An arginine on a loop of PqqD, the pyrroloquinoline quinone biosynthesis peptide chaperone from Alphaproteobacteria, marked one side of the target site. Nearby lay a β-strand carrying both charged and hydrophobic side chains.

Target sequence: MKDRILISEESVPKFSSHVKLEFNKQREQWVVLAPEKLMVPDETSVAILKFCDGKSTIRSIIDKLTAQYKAKREVISRDVTGLIQDLADKGFMVTVNEGQD

Starting minibinder, 85 residues: PSIREQIILTQRQVEALAEILLKRMGGLSEITFRIPVKGLPEPVAVRVRIGPRMKEVYFNRPLSKEVKLEVYRSVLREAKRRLGL

Structure prediction before any mutation:
């Protein structure tokens, strides 16, 4: 039994090693590519995922996006954390500080 | 076009038809196609999810790119058949 990776504002997210965010010229859309799955995120999800580089905390990502969008920080926080938690649950996102069991 | 490009373009069509099918099925977000593949003992399950933030296509096993393309094309044909196209 494997414990859930819990995402917080201190987490530093990055894509799992076999997963990447790529702009696809044929579709003119960003896609997330994995060996057995192709995902097509919406525009706001792409904005979040572009910061998931293993160098930015979720707090920093939320702060940057709050500066860019006309939404309350609480809304941005929920969107960012929810998206990243969902991808982590599916095995497509990990954290740099993921050494805790 | 390359096999990779054909897969990506075929998936766009699958996404579009799956979304229509899901609306007809009472607004469900996910449909599974079971596609027989020569040389495999069980059909390949292809799960298509049309979520509020993400469209996803998942295969229940690894496939070569050539077989994957044929499976995508079979999914597209089945989706068209169910829509009467």
């Amino acid at each position: 039994m494997k414990d859930r990776i819990l995402i917080s504002e201190e987490s530093v997210p990055k894509f799992s090693s076999h997963v990447k965010l790529e702009f696809n010229k044929q579709r003119e859309q960003w896609v997330v590519l994995a060996p057995e799955k192709l995902m097509v995120p919406d525009e706001t999800s792409v904005a979040i995922l572009k910061f998931c580089d293993g160098k930015s905390t979720i707090r920093s990502i939320i702060d940057k996006l709050t500066a860019q969008y006309k939404a309350k920080r609480e809304v941005i926080s929920r969107d960012v954390t929810g998206l990243i938690q969902d991808l982590a649950d599916k095995g497509f996102m990990v954290t740099v500080n993921e050494g805790q069991d | 076009p390359s096999i990779r490009e054909q897969i990506i373009l075929t998936q766009r069509q699958v996404e579009a038809l799956a979304e229509i099918l899901l609306k007809r099925m009472g607004g469900l977000s996910e449909i599974t196609f079971r596609i027989p593949v020569k040389g495999l003992p069980e059909p390949v399950a292809v799960r298509v999810r049309i979520g509020p933030r993400m469209k996803e296509v998942y295969f229940n096993r690894p496939l070569s790119k050539e077989v994957k393309l044929e499976v995508y094309r079979s999914v597209l044909r089945e989706a068209k058949r169910r829509l009467g196209l």

All structures and binding outcomes described here were computed, and none was measured in an assay.

In the starting model, the binder's first helix lay against that arginine, R27, while its third strand paired with the target backbone from E36 to V40. Each round made substitutions in the current lead, the best design up to that point.

## Round 1: Q11L+K55P

Q11L+K55P was predicted to fall far short of the starting design, which remained the lead. Binder Q11 had contacted target L38, and the backbone of binder K55 had hydrogen-bonded to target V40. The variant could not be placed reliably on the target. Proline lacks an amide hydrogen and fits poorly in strands, so disrupted pairing was a plausible cause, although Q11L may have contributed.

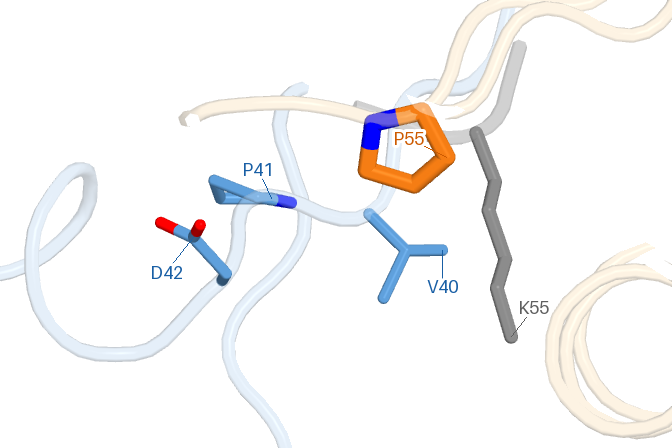
K55P near target V40, P41 and D42, with the old side chain in gray, the new one in orange and target residues in blue. The close-ups each come from a single predicted structure, whose polar contacts are dashed; some don't hold up in repeat predictions, and the text doesn't count them.

## Round 2: Y58S+L63I

Modeling suggested that, with Y58S+L63I, the binder gained affinity, and both substitutions were carried forward. On the binder's third strand, Y58 had rested against target E36 and K37, whereas the smaller serine touched only K37. Binder loop position 63 made no lasting target contact as either residue. The contacts did not explain the gain.

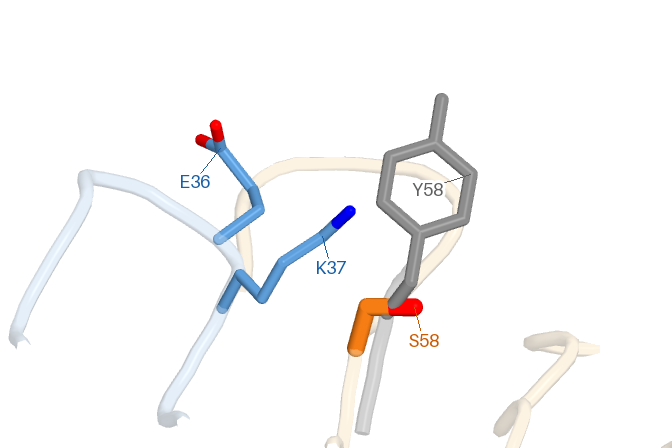
Y58S beside target E36 and K37.

## Round 3: R12N+M54S

For R12N+M54S, the computed verdict was worse, and the pair was dropped. On the binder's first helix, asparagine still packed against and hydrogen-bonded to target R27, without arginine's like charge. On the third strand, M54 had packed against target M39, P41 and L87, but serine reached only M39. Losing this hydrophobic packing was a likely cost, though neither substitution was tested alone.

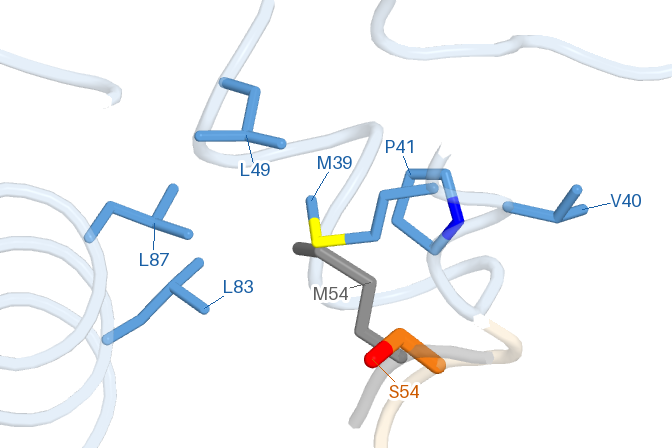
M54S among target residues including M39, P41 and L87.

## Round 4: E15V

E15V was predicted to be detrimental to binding and was not kept. From the first helix, binder E15 had formed a salt bridge with target R27, while valine found no stable partner. Binder E5 also lost contact with target Q26. The result suggested that R27 was best met by a negative charge.

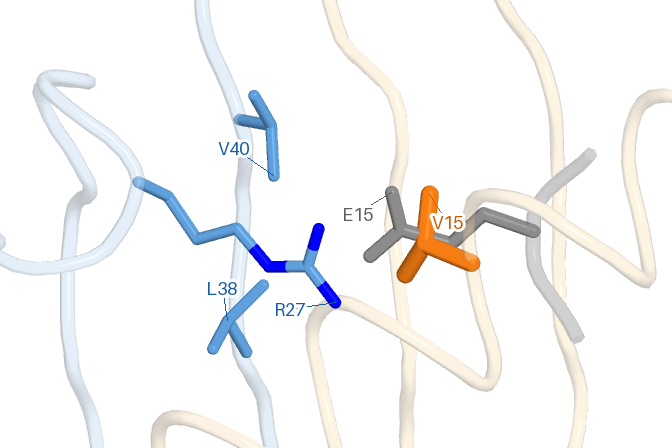
E15V with target R27, L38 and V40.

## Round 5: Q11I+E15S

Swapping in Q11I+E15S was expected to weaken binding, so the lead was unchanged. Isoleucine preserved the binder's packing against target L38, but serine gave up the salt bridge to target R27. Binder E5, I8 and R12 also lost contacts with that target loop. As with valine, the missing carboxylate offered an explanation, although an effect of Q11I could not be excluded.

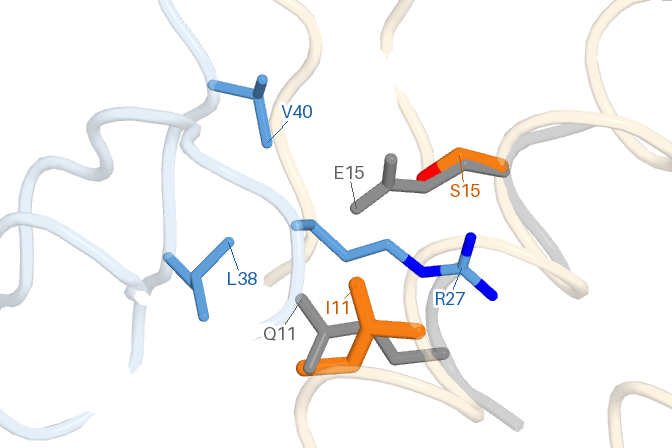
Q11I+E15S with target R27, L38 and V40.

## Round 6: R53Y

R53Y underperformed the current lead in the prediction and was set aside. This binder loop position kept its backbone hydrogen bond with target D42. Tyrosine lay against target G82, L83 and D86 and hydrogen-bonded to the L83 backbone, but arginine's salt bridge and hydrogen bond to target D79 disappeared. In this acidic region, the added packing apparently could not replace a positive charge.

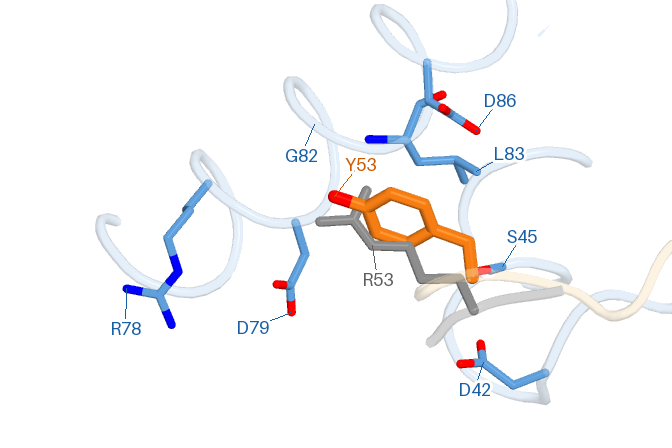
R53Y near target residues including D42, D79, L83 and D86.

## Round 7: L9D+F59M

With L9D+F59M, the modeled affinity rose sharply, and the variant became the current lead. On the first helix, binder L9 had only grazed target Q26, whereas aspartate formed a salt bridge with target R27. On the third strand, binder M59 kept the backbone hydrogen bond to target E36.

Other helix contacts shifted as well. Binder I8 and R12 gained packing against target L33 and L38, respectively, while some contacts with target Q26 and R27 were lost. The new charge pair was a plausible source of the gain, but its share could not be separated from that of F59M.

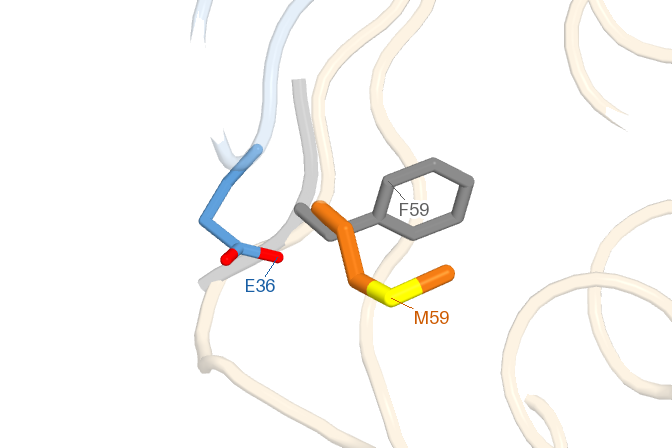
F59M beside target E36.

## Round 8: R12I

For R12I, the predicted result was better binding, and the substitution joined the lead. Binder R12 had packed against target R27, L38 and V40 and hydrogen-bonded to Q29. Isoleucine gave up target Q29 and V40, kept R27 and L38, and added N24 and V31. Binder Q13 also came to rest against target R27. A compact, uncharged side chain probably suited this partly hydrophobic surface next to an arginine.

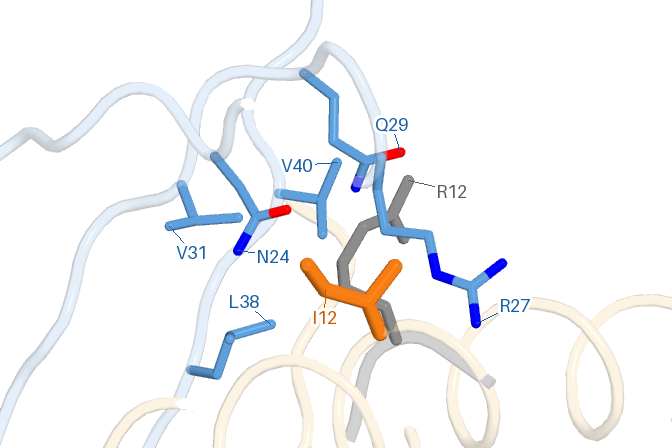
R12I among target N24, R27, Q29, V31, L38 and V40.

## Round 9: R53K+E56D

R53K+E56D was predicted to be neutral for binding and was not adopted. Lysine retained the binder loop's bonds to target D42 and T44, though not those to D79 and S45. On the third strand, aspartate retained the salt bridge to target K37 and the packing against M39. Preserving both charges appeared sufficient despite the shorter side chains.

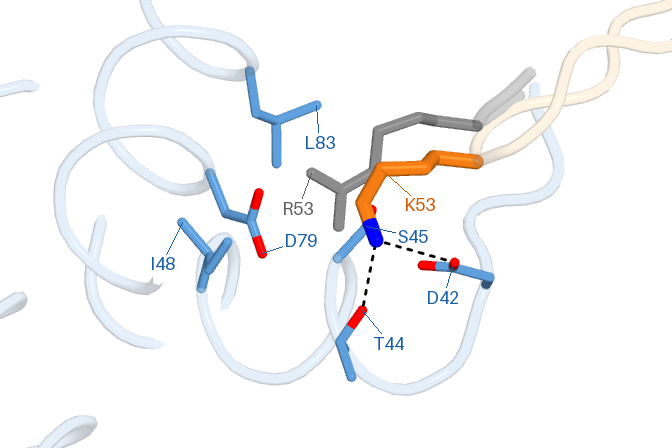
R53K near target residues including D42, T44, S45 and D79.

## Round 10: Q11D+K68R

Introducing Q11D+K68R was expected to leave a much weaker binder, and the pair was discarded. Binder D11 still touched target L38, and R68 on the second helix maintained the salt bridge to target E36. Binder I12 lost its packing against target L38, while binder I8 gained it. Placing a carboxylate against leucine may have been costly, but these modest contact changes did not establish why the loss was so large.

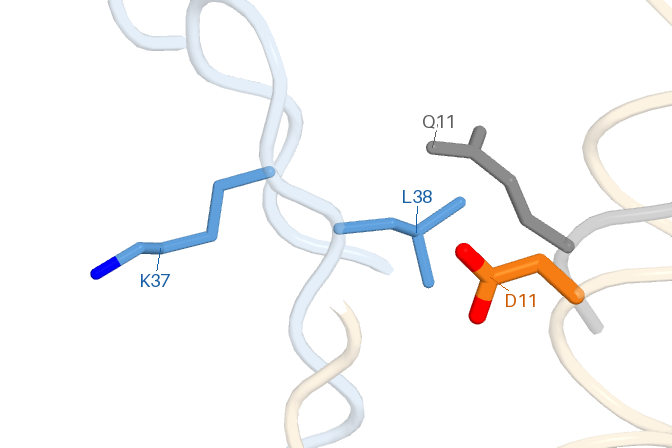
Q11D beside target K37 and L38.

## Round 11: R53G+E56K

R53G+E56K was computed to rank far below the current lead and was rejected. Binder R53 had formed salt bridges with target D42 and D79, and binder E56 with target K37. No dependable bound arrangement emerged for the variant. Glycine removed one charged side chain, and lysine reversed the other charge next to a target lysine. Either change, or both, could have been responsible.

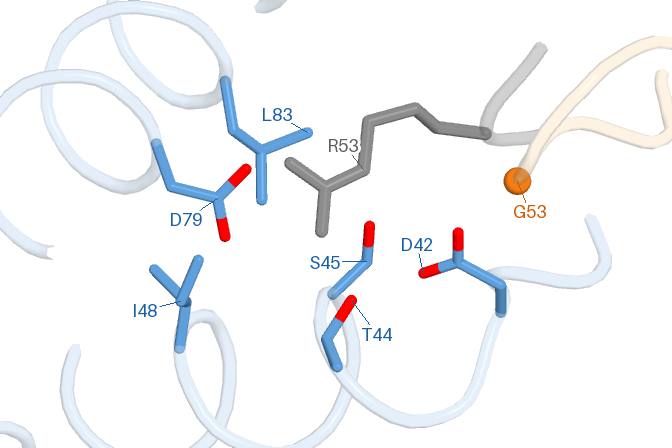
R53G laid onto the earlier design's pose, near target D42, T44, S45 and D79.

## Round 12: E15I+V44A

Modeling indicated that the binder retained its affinity upon E15I+V44A, and the lead stayed as it was. Binder E15 by now only brushed target V40, and isoleucine lightly touched target L38 and V40. Position 44, on the binder's second strand, had no persistent target contact before or after. Removing E15 was probably tolerated here, unlike in rounds 4 and 5, because binder D9 had taken over the salt bridge to target R27.

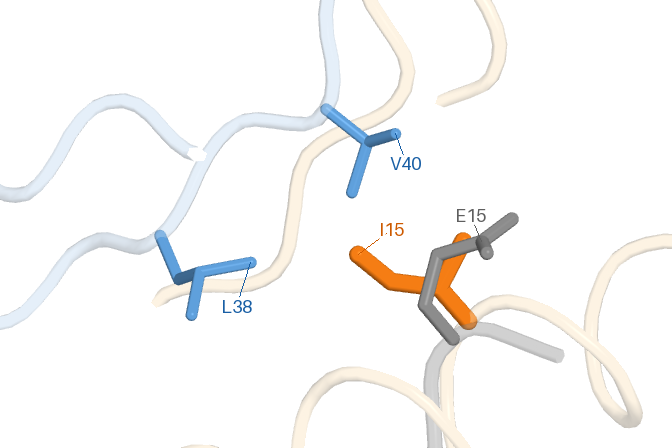
E15I beside target L38 and V40.

## Round 13: Q13H

For Q13H, the prediction showed no appreciable difference, and glutamine was kept. On the first helix, binder Q13 had packed against target R27, which histidine only skimmed. That contact seemed to contribute little.

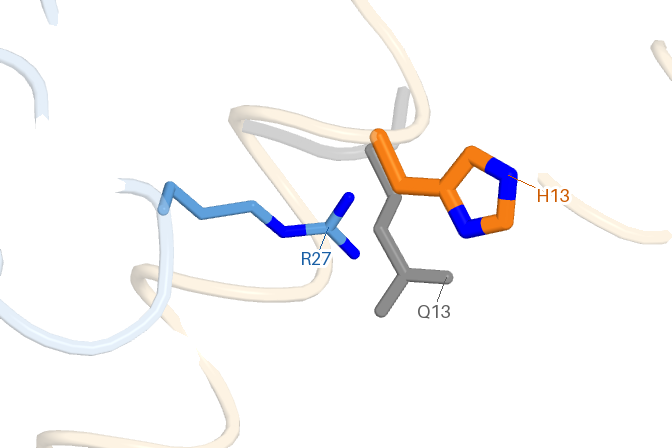
Q13H beside target R27.

## Round 14: P1M+K80E

P1M+K80E was computed to be neutral for binding and was not carried forward. Neither the binder's N-terminal residue nor position 80 on its second helix engaged the target consistently, before or after substitution.

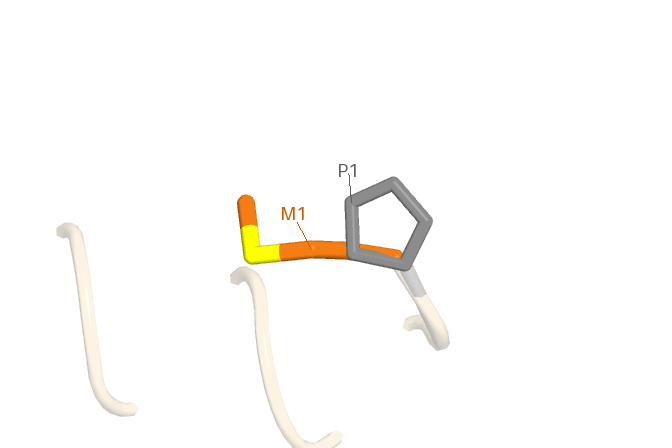
P1M, with no target residue close enough to be drawn.

## Round 15: E56Y+K68N

Swapping in E56Y+K68N was expected to give about as good a binder, leaving the lead in place. Tyrosine lost the salt bridge to target K37 but still packed against M39 and added a hydrogen bond to K90. Asparagine replaced the salt bridge to target E36 with a hydrogen bond. These bonds, with new packing by binder V57 and P62, may have offset the lost charge pairs.

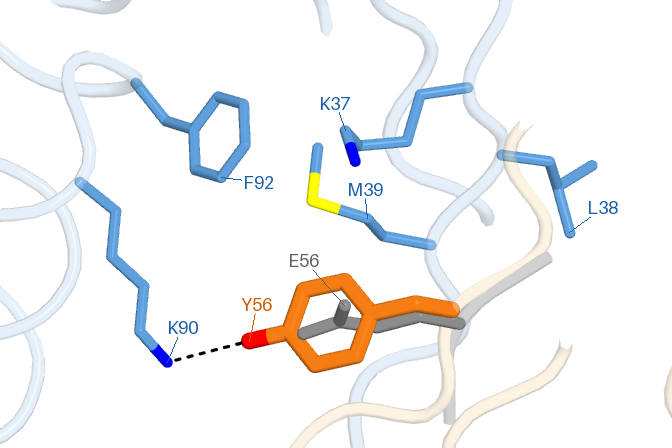
E56Y near target residues including K37, M39 and K90.

## Round 16: P1M+P62S

P1M+P62S roughly matched the current lead in predicted binding and was not retained. The binder's first residue again made no lasting contact. In a binder loop, serine turned the glancing contact of P62 with target E36 into a hydrogen bond, which perhaps offered little advantage over bonding to water.

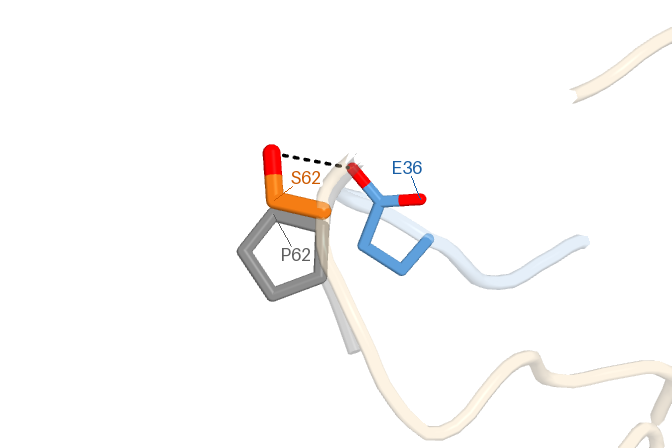
P62S beside target E36.

## The final design and the target's preferences

The best design overall came from round 8 and carried L9D+R12I+Y58S+F59M+L63I. It was predicted to bind far better than the starting design, and its interface was modeled with confidence.

Final sequence: PSIREQIIDTQIQVEALAEILLKRMGGLSEITFRIPVKGLPEPVAVRVRIGPRMKEVSMNRPISKEVKLEVYRSVLREAKRRLGL

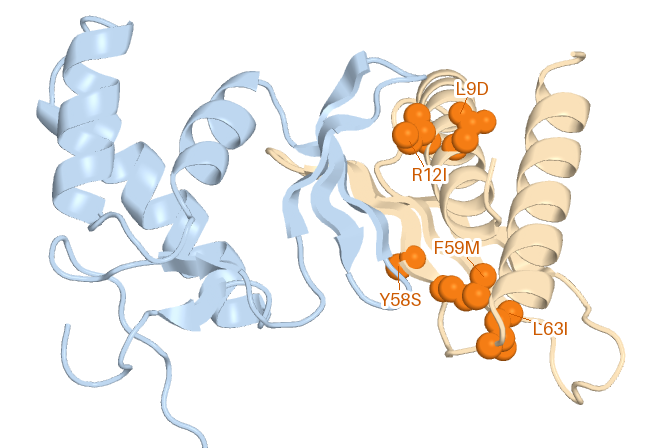
The final complex, with the target in pale blue, the binder in pale orange and side chains that differ from the start as orange spheres.

The predictions favored a binder whose backbone at positions 53, 55, 57 and 59 paired with target D42, V40, L38 and E36, respectively. Along this stretch, they favored a positive side chain at binder position 53, facing target D42, and probably a sizable hydrophobic one at 54, against target P41 and L87. On the first helix, they favored an acidic partner for target R27, supplied by D9 in the final design, and a compact hydrophobic residue at 12, against target V31 and L38. Binder positions 56 and 68 tolerated a joint change to neutral hydrogen-bonding residues, and substitutions at 1, 13, 44, 62 and 80 made little difference.

The predictions disfavored leaving target R27 without an acidic partner or removing the positive charge at binder position 53. Proline at binder position 55, lysine at 56 and aspartate at 11 also appeared best avoided, although each was seen only alongside a second substitution.